The target is a cyanobacterial chorismate mutase, possibly a single domain of the protein: MTVRAIRGATTATDDSAIAIQEATYELLDIIEARNHDVLYLPDVVSVIFSVTHDLRQIFPAATARHRPGWENIPLLDVQQMYVKQGLPKCIRCLIQFNTLDPALKVHHVYLHQAKGLRPDWG

The starting binder is a nanobody of 122 residues: QVQLVESGGGSVQPGGSLRLSCVVSGYTDDIKFMGWFRQVPGKGLEWVSGISGIGGGTYYADSVKGRFTISQDNAKNTVYLQMNSLKPEDTAMYYCAAAGRFAFTESRYDYWGKGTQVTVSS

The two are predicted to dock like this:
């Protein structure tokens, strides 16, 4: 048994509760779709979200826990460290999960203005 | 160009059921999210439900949860809204709409149908 992780990032259209909810649901929807064969929600250990300082209206975790199968996943929202010229309105997540296959291939997900953060992960 | 055509509206008694359909035609590979809105004369548009074209996640306004079910048939480019346990308050013009990202408000949708009327009355 080992722990693997999936990384995701996206941007919200503005600093409103609805825009943060839209971006969070979209990111998680696509992560689950692209990792359908490897991500089994009961095996998820934790999910960490980070948000940039310009997103202040709602916690991504408050949105995420309403998703089917997410009710009992430990979720944590953290403040993204400020970096000059960093990507604004950005929501990032890290999903850690248990697996029996340490070599399995995961699909990281970068959406909208966040696509430039890791173009090598595609 | 993208066109959305709703059908399935009509008159029904309280407690009855209707199934709305929305057929999408034209170039659709930039469409990622489909939604249903409704409008009572003299009032603004109310977001009712949405569905991801990618992961298939479904989303509902609190006023319709448990009574309405959104689904899609990608082979037919059709989105459905199954409406059960209909109430007089559900009487409205229902619009299908499409967006390039997840959207829960009307201003974020790029394409709109002409609507189909649903009337719930004795």
């Amino acid at each position: 048994m080992t722990v693997r992780a999936i990384r995701g990032a996206t941007t919200a259209t503005d600093d409103s509760a609805i825009a943060i909810q839209e971006a969070t649901y979209e990111l998680l929807d696509i992560i689950e779709a692209r990792n359908h064969d490897v991500l089994y929600l009961p095996d998820v250990v934790s999910v960490i979200f980070s948000v940039t300082h310009d997103l202040r209206q709602i916690f991504p975790a408050a949105t995420a826990r309403h998703r089917p199968g997410w009710e009992n996943i430990p979720l944590l929202d953290v403040q993204q460290m400020y970096v000059k010229q960093g990507l604004p309105k950005c929501i990032r997540c890290l999903i850690q999960f248990n697996t029996l296959d340490p070599a399995l291939k995961v699909h990281h997900v970068y959406l909208h203005q966040a696509k430039g953060l890791r173009p090598d992960w595609g | 160009q993208v066109q959305l055509v709703e059908s399935g509206g009509g008159s029904v008694q309280p407690g009855g059921s209707l199934r709305l359909s929305c057929v999408v035609s034209g170039y659709t590979d930039d469409i990622k999210f489909m939604g249903w809105f409704r409008q009572v004369p003299g009032k603004g548009l109310e977001w009712v439900s949405g569905i991801s074209g990618i992961g298939g996640g479904t989303y509902y306004a609190d006023s319709v949860k448990g009574r309405f079910t959104i689904s899609q048939d990608n082979a037919k480019n059709t989105v459905y809204l199954q409406m059960n346990s209909l109430k007089p308050e559900d009487t409205a013009m229902y619009y299908c709409a499409a967006a390039g990202r997840f959207a829960f408000t009307e201003s974020r949708y790029d394409y709109w149908g002409k609507g189909t009327q649903v009337t719930v009355s004795s």

The site centers on a helical stretch of the target from Ile18 to Ala33, where acidic Glu22, Glu26 and Asp29 mingle with Ile18, Tyr25 and Ile30. Target residues Thr10 to Asp14 and His112 lie alongside. The nanobody approaches with its CDR2 and CDR3 loops, and numbering is sequential along each chain, following no antibody scheme.

All structures and outcomes here are computed, and none has been checked by experiment. Each mutant is made from and compared with the reference, the best design up to that point.

## Mutant 1: positions 102 and 105

Asparagine in place of Phe102 and valine in place of Thr105, both in CDR3, make a mutant far inferior by the score. No reliable binding pose emerges. In the reference, Phe102 lies against target Glu22, Tyr25, Glu26 and Asp29, while Thr105 touches target Ile18. A small amide is probably a poor replacement for so broad a ring, though the two substitutions cannot be judged separately.

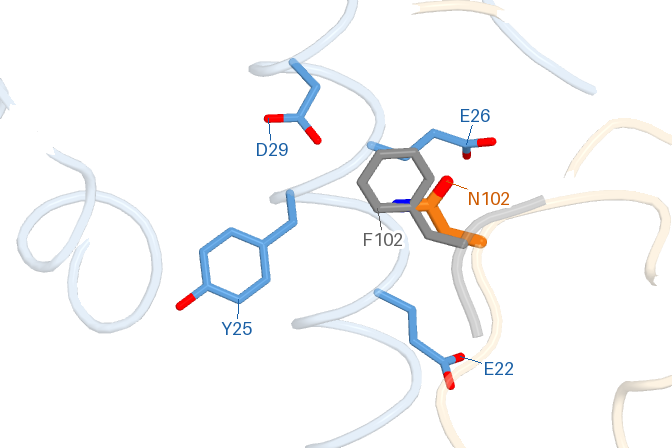
Asparagine in place of Phe102 near target Glu22, Tyr25, Glu26 and Asp29, with the old side chain gray, the new one orange and the target blue. Only one of the repeated predictions is pictured each time, with dashes for its possible hydrogen bonds; the text goes by what most predictions agree on, which may be fewer bonds.

## Mutant 2: positions 55 and 104

With proline in place of Gly55 in CDR2 and leucine in place of Phe104 in CDR3, predicted binding is much weaker. The complex cannot be modelled with confidence. Gly55 normally hydrogen-bonds through its backbone to target Asp29, and proline has no amide hydrogen to donate. Leucine also offers less surface than Phe104, which covers target Ile18, Gln21, Glu22 and Tyr25. Either loss could matter.

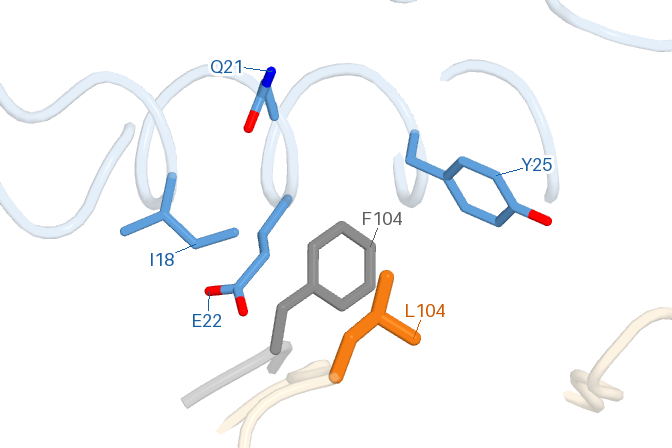
Leucine in place of Phe104, with target Ile18, Gln21, Glu22 and Tyr25.

## Mutant 3: positions 54, 55 and 103

Valine in place of Ile54, tyrosine in place of Gly55 and asparagine in place of Ala103 are together predicted to diminish binding greatly. The pose becomes uncertain. In the reference, Ile54 rests on target Ile30, Gly55 sits close to target Asp29, and Ala103 only grazes target Glu22. Tyrosine may crowd CDR2 against the helix, but no single substitution can be blamed.

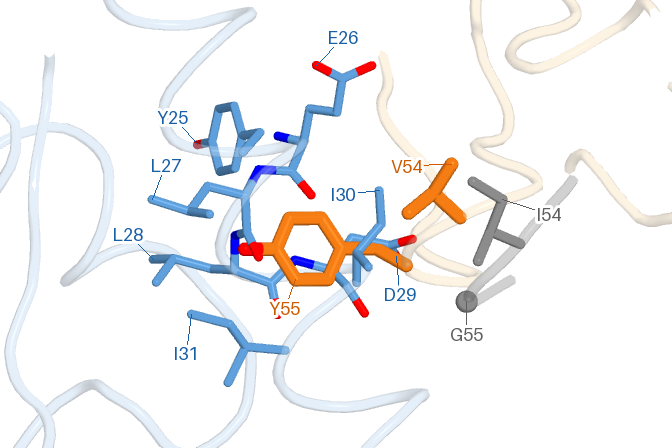
Tyrosine in place of Gly55 and valine in place of Ile54, laid onto the reference pose beside target Tyr25 through Ile31.

## Mutant 4: position 102

Tyrosine in place of Phe102 leaves predicted binding about the same. The ring keeps its packing, and the position gains a hydrogen bond to target Asp29, as does the binder's Tyr59. Meanwhile, the binder's Ser52, Gly55 and Gly57 lose their bonds to that aspartate. The carboxylate seems simply to trade partners, and the reference stands.

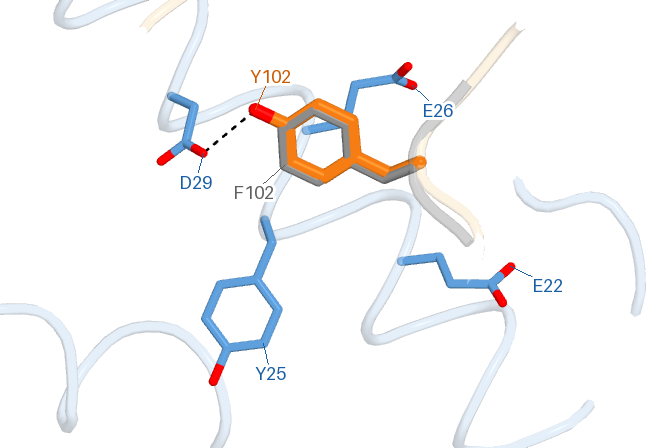
Tyrosine in place of Phe102, with target Glu22, Tyr25, Glu26 and Asp29.

## Mutant 5: positions 57 and 108

A mutant with leucine in place of Gly57 and lysine in place of Arg108 is inferior by the score. Leucine lies against target Asp29 and Ala33, but the backbone bond from position 57 to Asp29 disappears. So do those from the binder's Ser52 and Gly55, while its Tyr59 switches from target Arg67 to Asp29. Lysine preserves the arginine's links to target Thr13 and Glu22 but not its salt bridge to Asp14. Leaving a carboxylate with fewer donors and a greasy neighbor is one plausible cost.

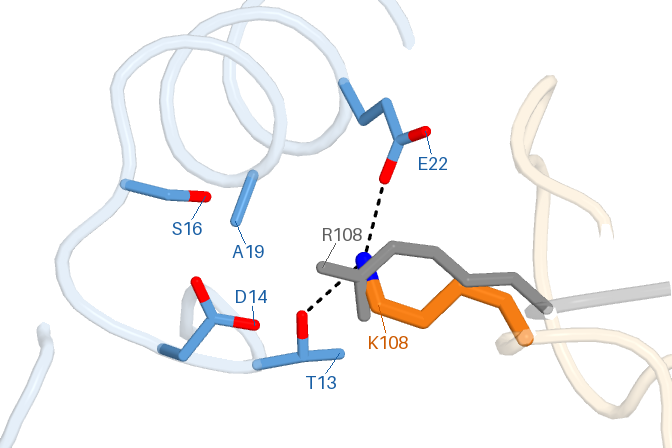
Lysine in place of Arg108, with target Thr13, Asp14, Ser16, Ala19 and Glu22.

## Mutant 6: positions 101 and 108

Predicted binding is far weaker with lysine in place of Arg101 and proline in place of Arg108. No dependable pose is found. In the reference, Arg101 bonds to the backbone of target Thr11, lies against Thr13 and His112, and pairs with Glu26. Lysine keeps the charge but lacks the flat guanidinium group. Proline removes the polar links from position 108 and may distort CDR3, so the cause remains open.

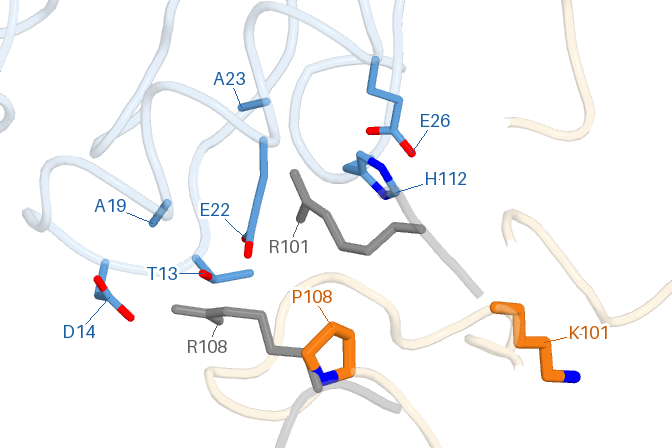
Lysine in place of Arg101 and proline in place of Arg108, laid onto the reference pose near target Thr13, Asp14, Glu22, Glu26 and His112.

## Mutant 7: position 108

Histidine in place of Arg108 is predicted to boost binding, and this mutant becomes the reference. Histidine touches and hydrogen-bonds to target Glu22, giving up the arginine's salt bridges to Asp14 and Glu22 and its bond to Thr13. The contacts do not explain the gain, but they suggest that these salt bridges are dispensable.

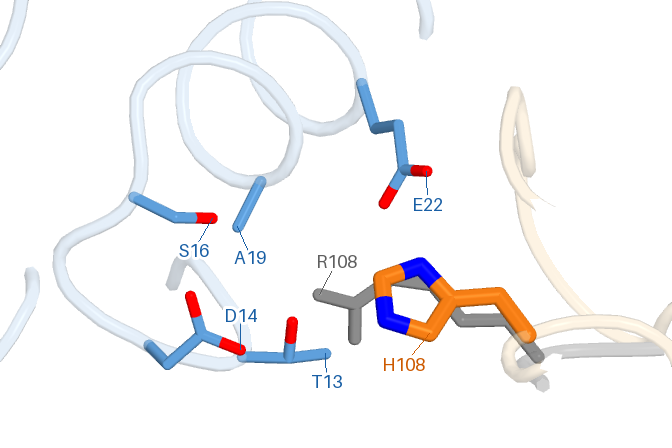
Histidine in place of Arg108, with target Thr13, Asp14, Ser16, Ala19 and Glu22.

## Mutant 8: positions 57, 102 and 108

Serine in place of Gly57, tyrosine in place of Phe102 and lysine in place of His108 give a mutant superior by the score. All three are carried forward. Ser57, Tyr102 and Tyr59 now hydrogen-bond to target Asp29, while Ser52 and Gly55 release it and Tyr59 leaves target Arg67. Lys108 forms a salt bridge with target Glu22 and bonds to Thr13. Hydroxyls suit a carboxylate, and serine can supply one where the leucine of mutant 5 cannot, but the credit belongs to the combination.

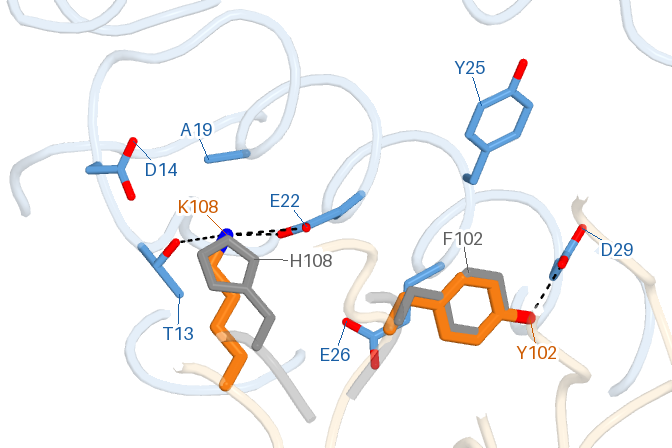
Tyrosine in place of Phe102 and lysine in place of His108, near target Thr13, Glu22, Tyr25, Glu26 and Asp29.

## Mutant 9: position 32

With arginine in place of Lys32 in CDR1, predicted binding is weaker. The lysine has no consistent contact with the target, whereas arginine brings its positive charge near target Lys115. Repulsion is a likely explanation, even though the main site is acidic.

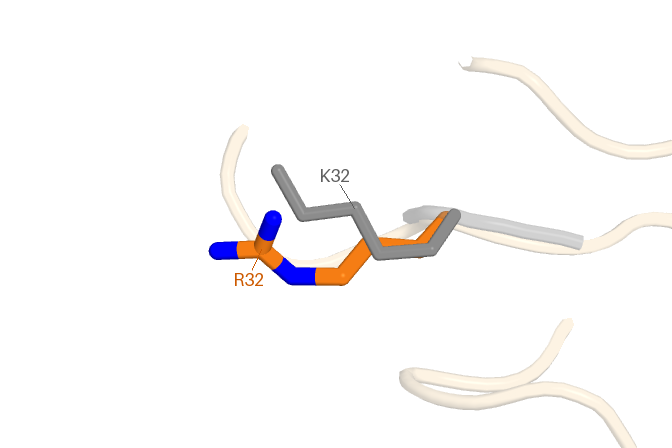
Arginine in place of Lys32, with no target residue near enough to be drawn.

## Mutant 10: position 59

Leucine in place of Tyr59 in CDR2 is predicted to diminish binding sharply. Tyrosine rests on target Tyr25 and bonds to Asp29, and leucine does neither. The binder's Tyr102 also loses touch with target Glu22, and a regained salt bridge between its Arg101 and target Glu26 does not compensate. Position 59 appears to need the ring's reach, its hydroxyl, or both.

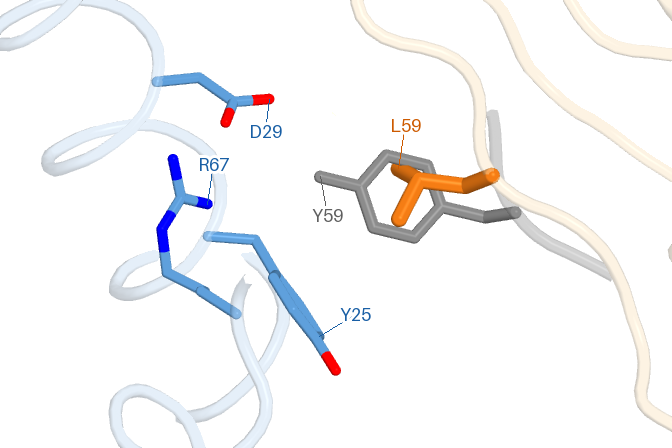
Leucine in place of Tyr59, with target Tyr25, Asp29 and Arg67.

## Mutant 11: position 104

Arginine in place of Phe104 yields a mutant far inferior by the score. The nanobody can no longer be placed reliably. A positive charge might seem apt beside target Glu22, but the phenylalanine also covers target Ile18 and Tyr25. This patch apparently prefers a broad nonpolar face to a flexible, charged chain.

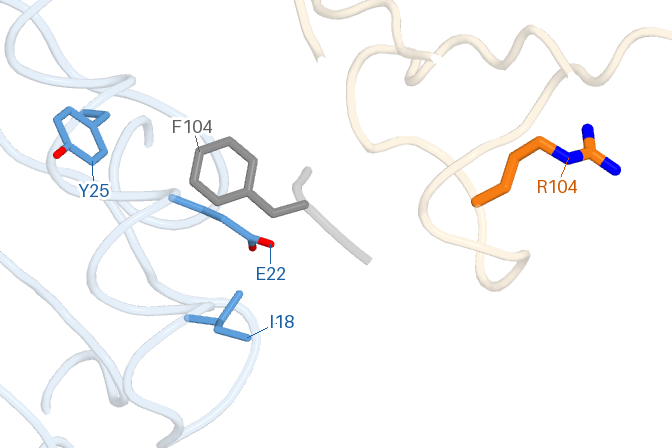
Arginine in place of Phe104, laid onto the reference pose with target Ile18, Glu22 and Tyr25.

## Mutant 12: positions 102 and 104

Glutamate in place of Tyr102, together with leucine in place of Phe104, makes predicted binding much weaker. No credible pose results. Both rings that lie on the helix are gone, and glutamate would put a negative charge among target Glu22, Glu26 and Asp29. Repulsion and lost packing may both contribute.

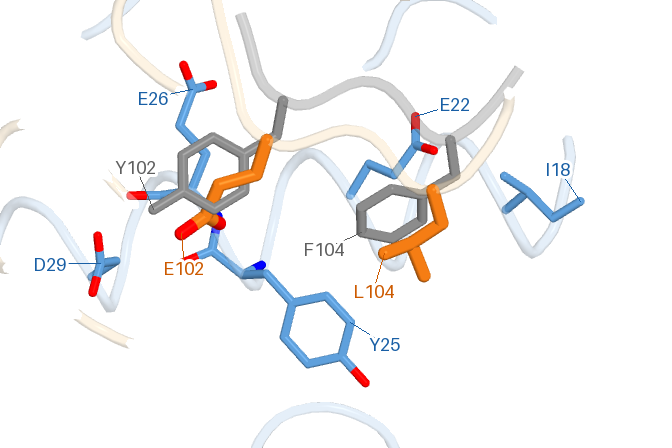
Glutamate in place of Tyr102 and leucine in place of Phe104, with target Ile18, Glu22, Tyr25, Glu26 and Asp29.

## Mutant 13: positions 53 and 55

Leucine in place of Gly53 and valine in place of Gly55 are predicted to boost binding, and the pair enters the reference. Neither glycine holds the target steadily beforehand. Valine now nestles against target Asp29 and Ala33, and the binder's Lys108 gains a salt bridge to target Asp14. The new packing may account for the gain, although Leu53, which makes no lasting contact, could help by shaping the loop.

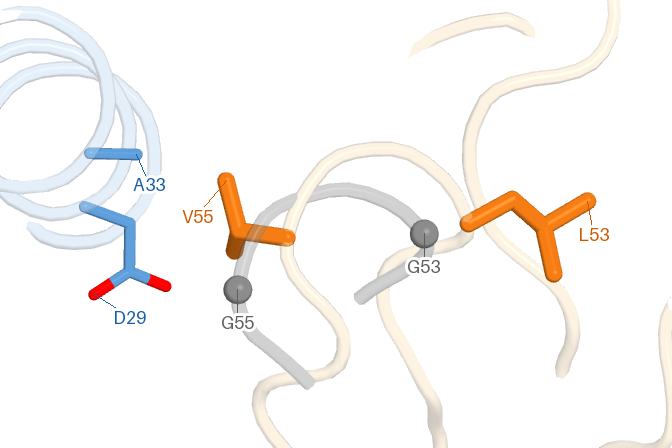
Valine in place of Gly55 and leucine in place of Gly53, with target Asp29 and Ala33.

## Mutant 14: positions 55 and 102

With glycine in place of Val55 and phenylalanine in place of Tyr102, the mutant is roughly level by the score, so the reference stays. Valine's packing goes, as do the bonds from Tyr102 and Tyr59 to target Asp29 and the bridge from Lys108 to target Asp14. In exchange, the binder's Ser52 and Gly55 backbone bond to Asp29 again. There seem to be two comparable ways to satisfy this carboxylate.

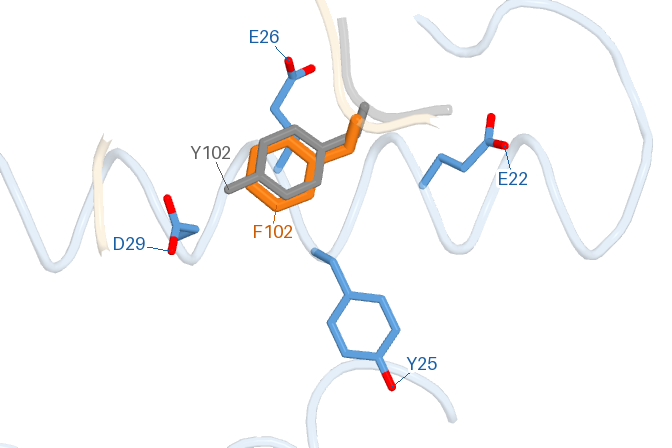
Phenylalanine in place of Tyr102, with target Glu22, Tyr25, Glu26 and Asp29.

## Mutant 15: position 102

Phenylalanine in place of Tyr102, on its own, makes predicted binding far weaker. Position 102 loses all contact with target Asp29. Packing also lapses between Ile54 and target Ile30, Tyr59 and target Tyr25, and Lys108 and target Glu22, although Arg101 regains its bridge to target Glu26.

This mutant differs from mutant 14 only in retaining Val55. With glycine there, CDR2 can apparently make up for the missing hydroxyl, and with valine it cannot. That would also explain why the choice of ring matters so little in mutant 4.

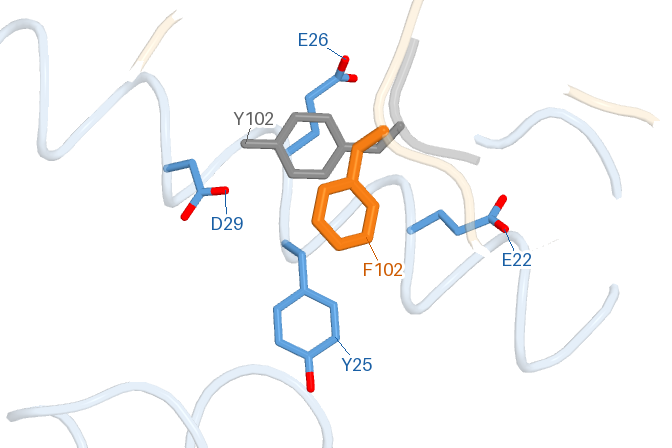
Phenylalanine in place of Tyr102, shown against target Glu22, Tyr25, Glu26 and Asp29.

## Mutant 16: positions 59 and 101

Leucine in place of Tyr59 and phenylalanine in place of Arg101 produce a mutant far inferior by the score. Its pose is unresolved. Phenylalanine's side chain cannot reproduce the arginine's hydrogen bond to the backbone of target Thr11. However, Leu59 is already very costly alone in mutant 10, so the effect at position 101 is uncertain.

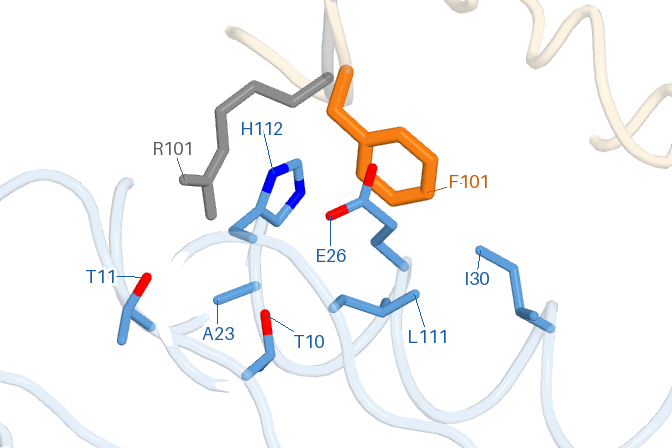
Phenylalanine in place of Arg101, laid onto the reference pose near target Thr10, Thr11, Glu26 and His112.

## What the target wants

The best design is mutant 13, which differs from the start by Leu53, Val55, Ser57, Tyr102 and Lys108. It is far superior to the start by the score, and its interface is modelled with confidence.

Its sequence is: QVQLVESGGGSVQPGGSLRLSCVVSGYTDDIKFMGWFRQVPGKGLEWVSGISLIVGSTYYADSVKGRFTISQDNAKNTVYLQMNSLKPEDTAMYYCAAAGRYAFTESKYDYWGKGTQVTVSS

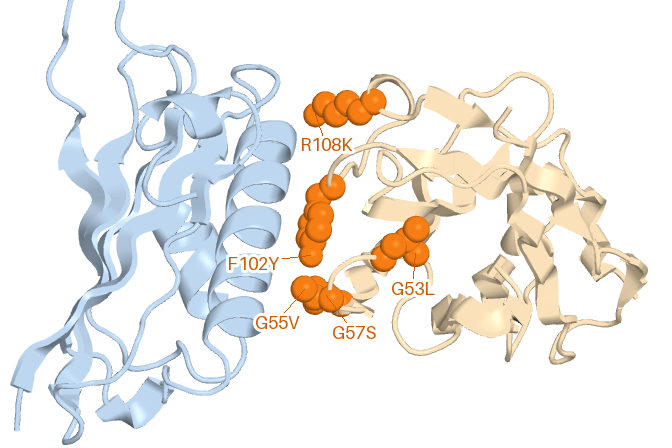
The final complex, with the target pale blue, the binder pale orange and the side chains that differ from the start as orange spheres.

The predictions favor aromatic rings at binder positions 59, 102 and 104, gathered around target Tyr25, with the backbone at 102 and 104 bonding to target Glu26 and Glu22. They also favor several hydrogen-bond donors around target Asp29, supplied here by Ser57, Tyr59 and Tyr102. A compact valine at 55 fits against target Ala33, provided position 102 keeps its hydroxyl.

At the edges, binder Ile54 and Thr105 cover target Ile30 and Ile18, and Arg101 reaches the backbone of target Thr11, though none of the three is tested alone. Position 108 accepts histidine or lysine as a partner for target Glu22.

The predictions argue against leucine at 59, arginine at 104 or 32, and phenylalanine at 102 when 55 is valine. Nonaromatic residues at 102, leucine at 57 or 104, proline at 55 or 108, and tyrosine at 55 are also suspect, although each appears only alongside other substitutions.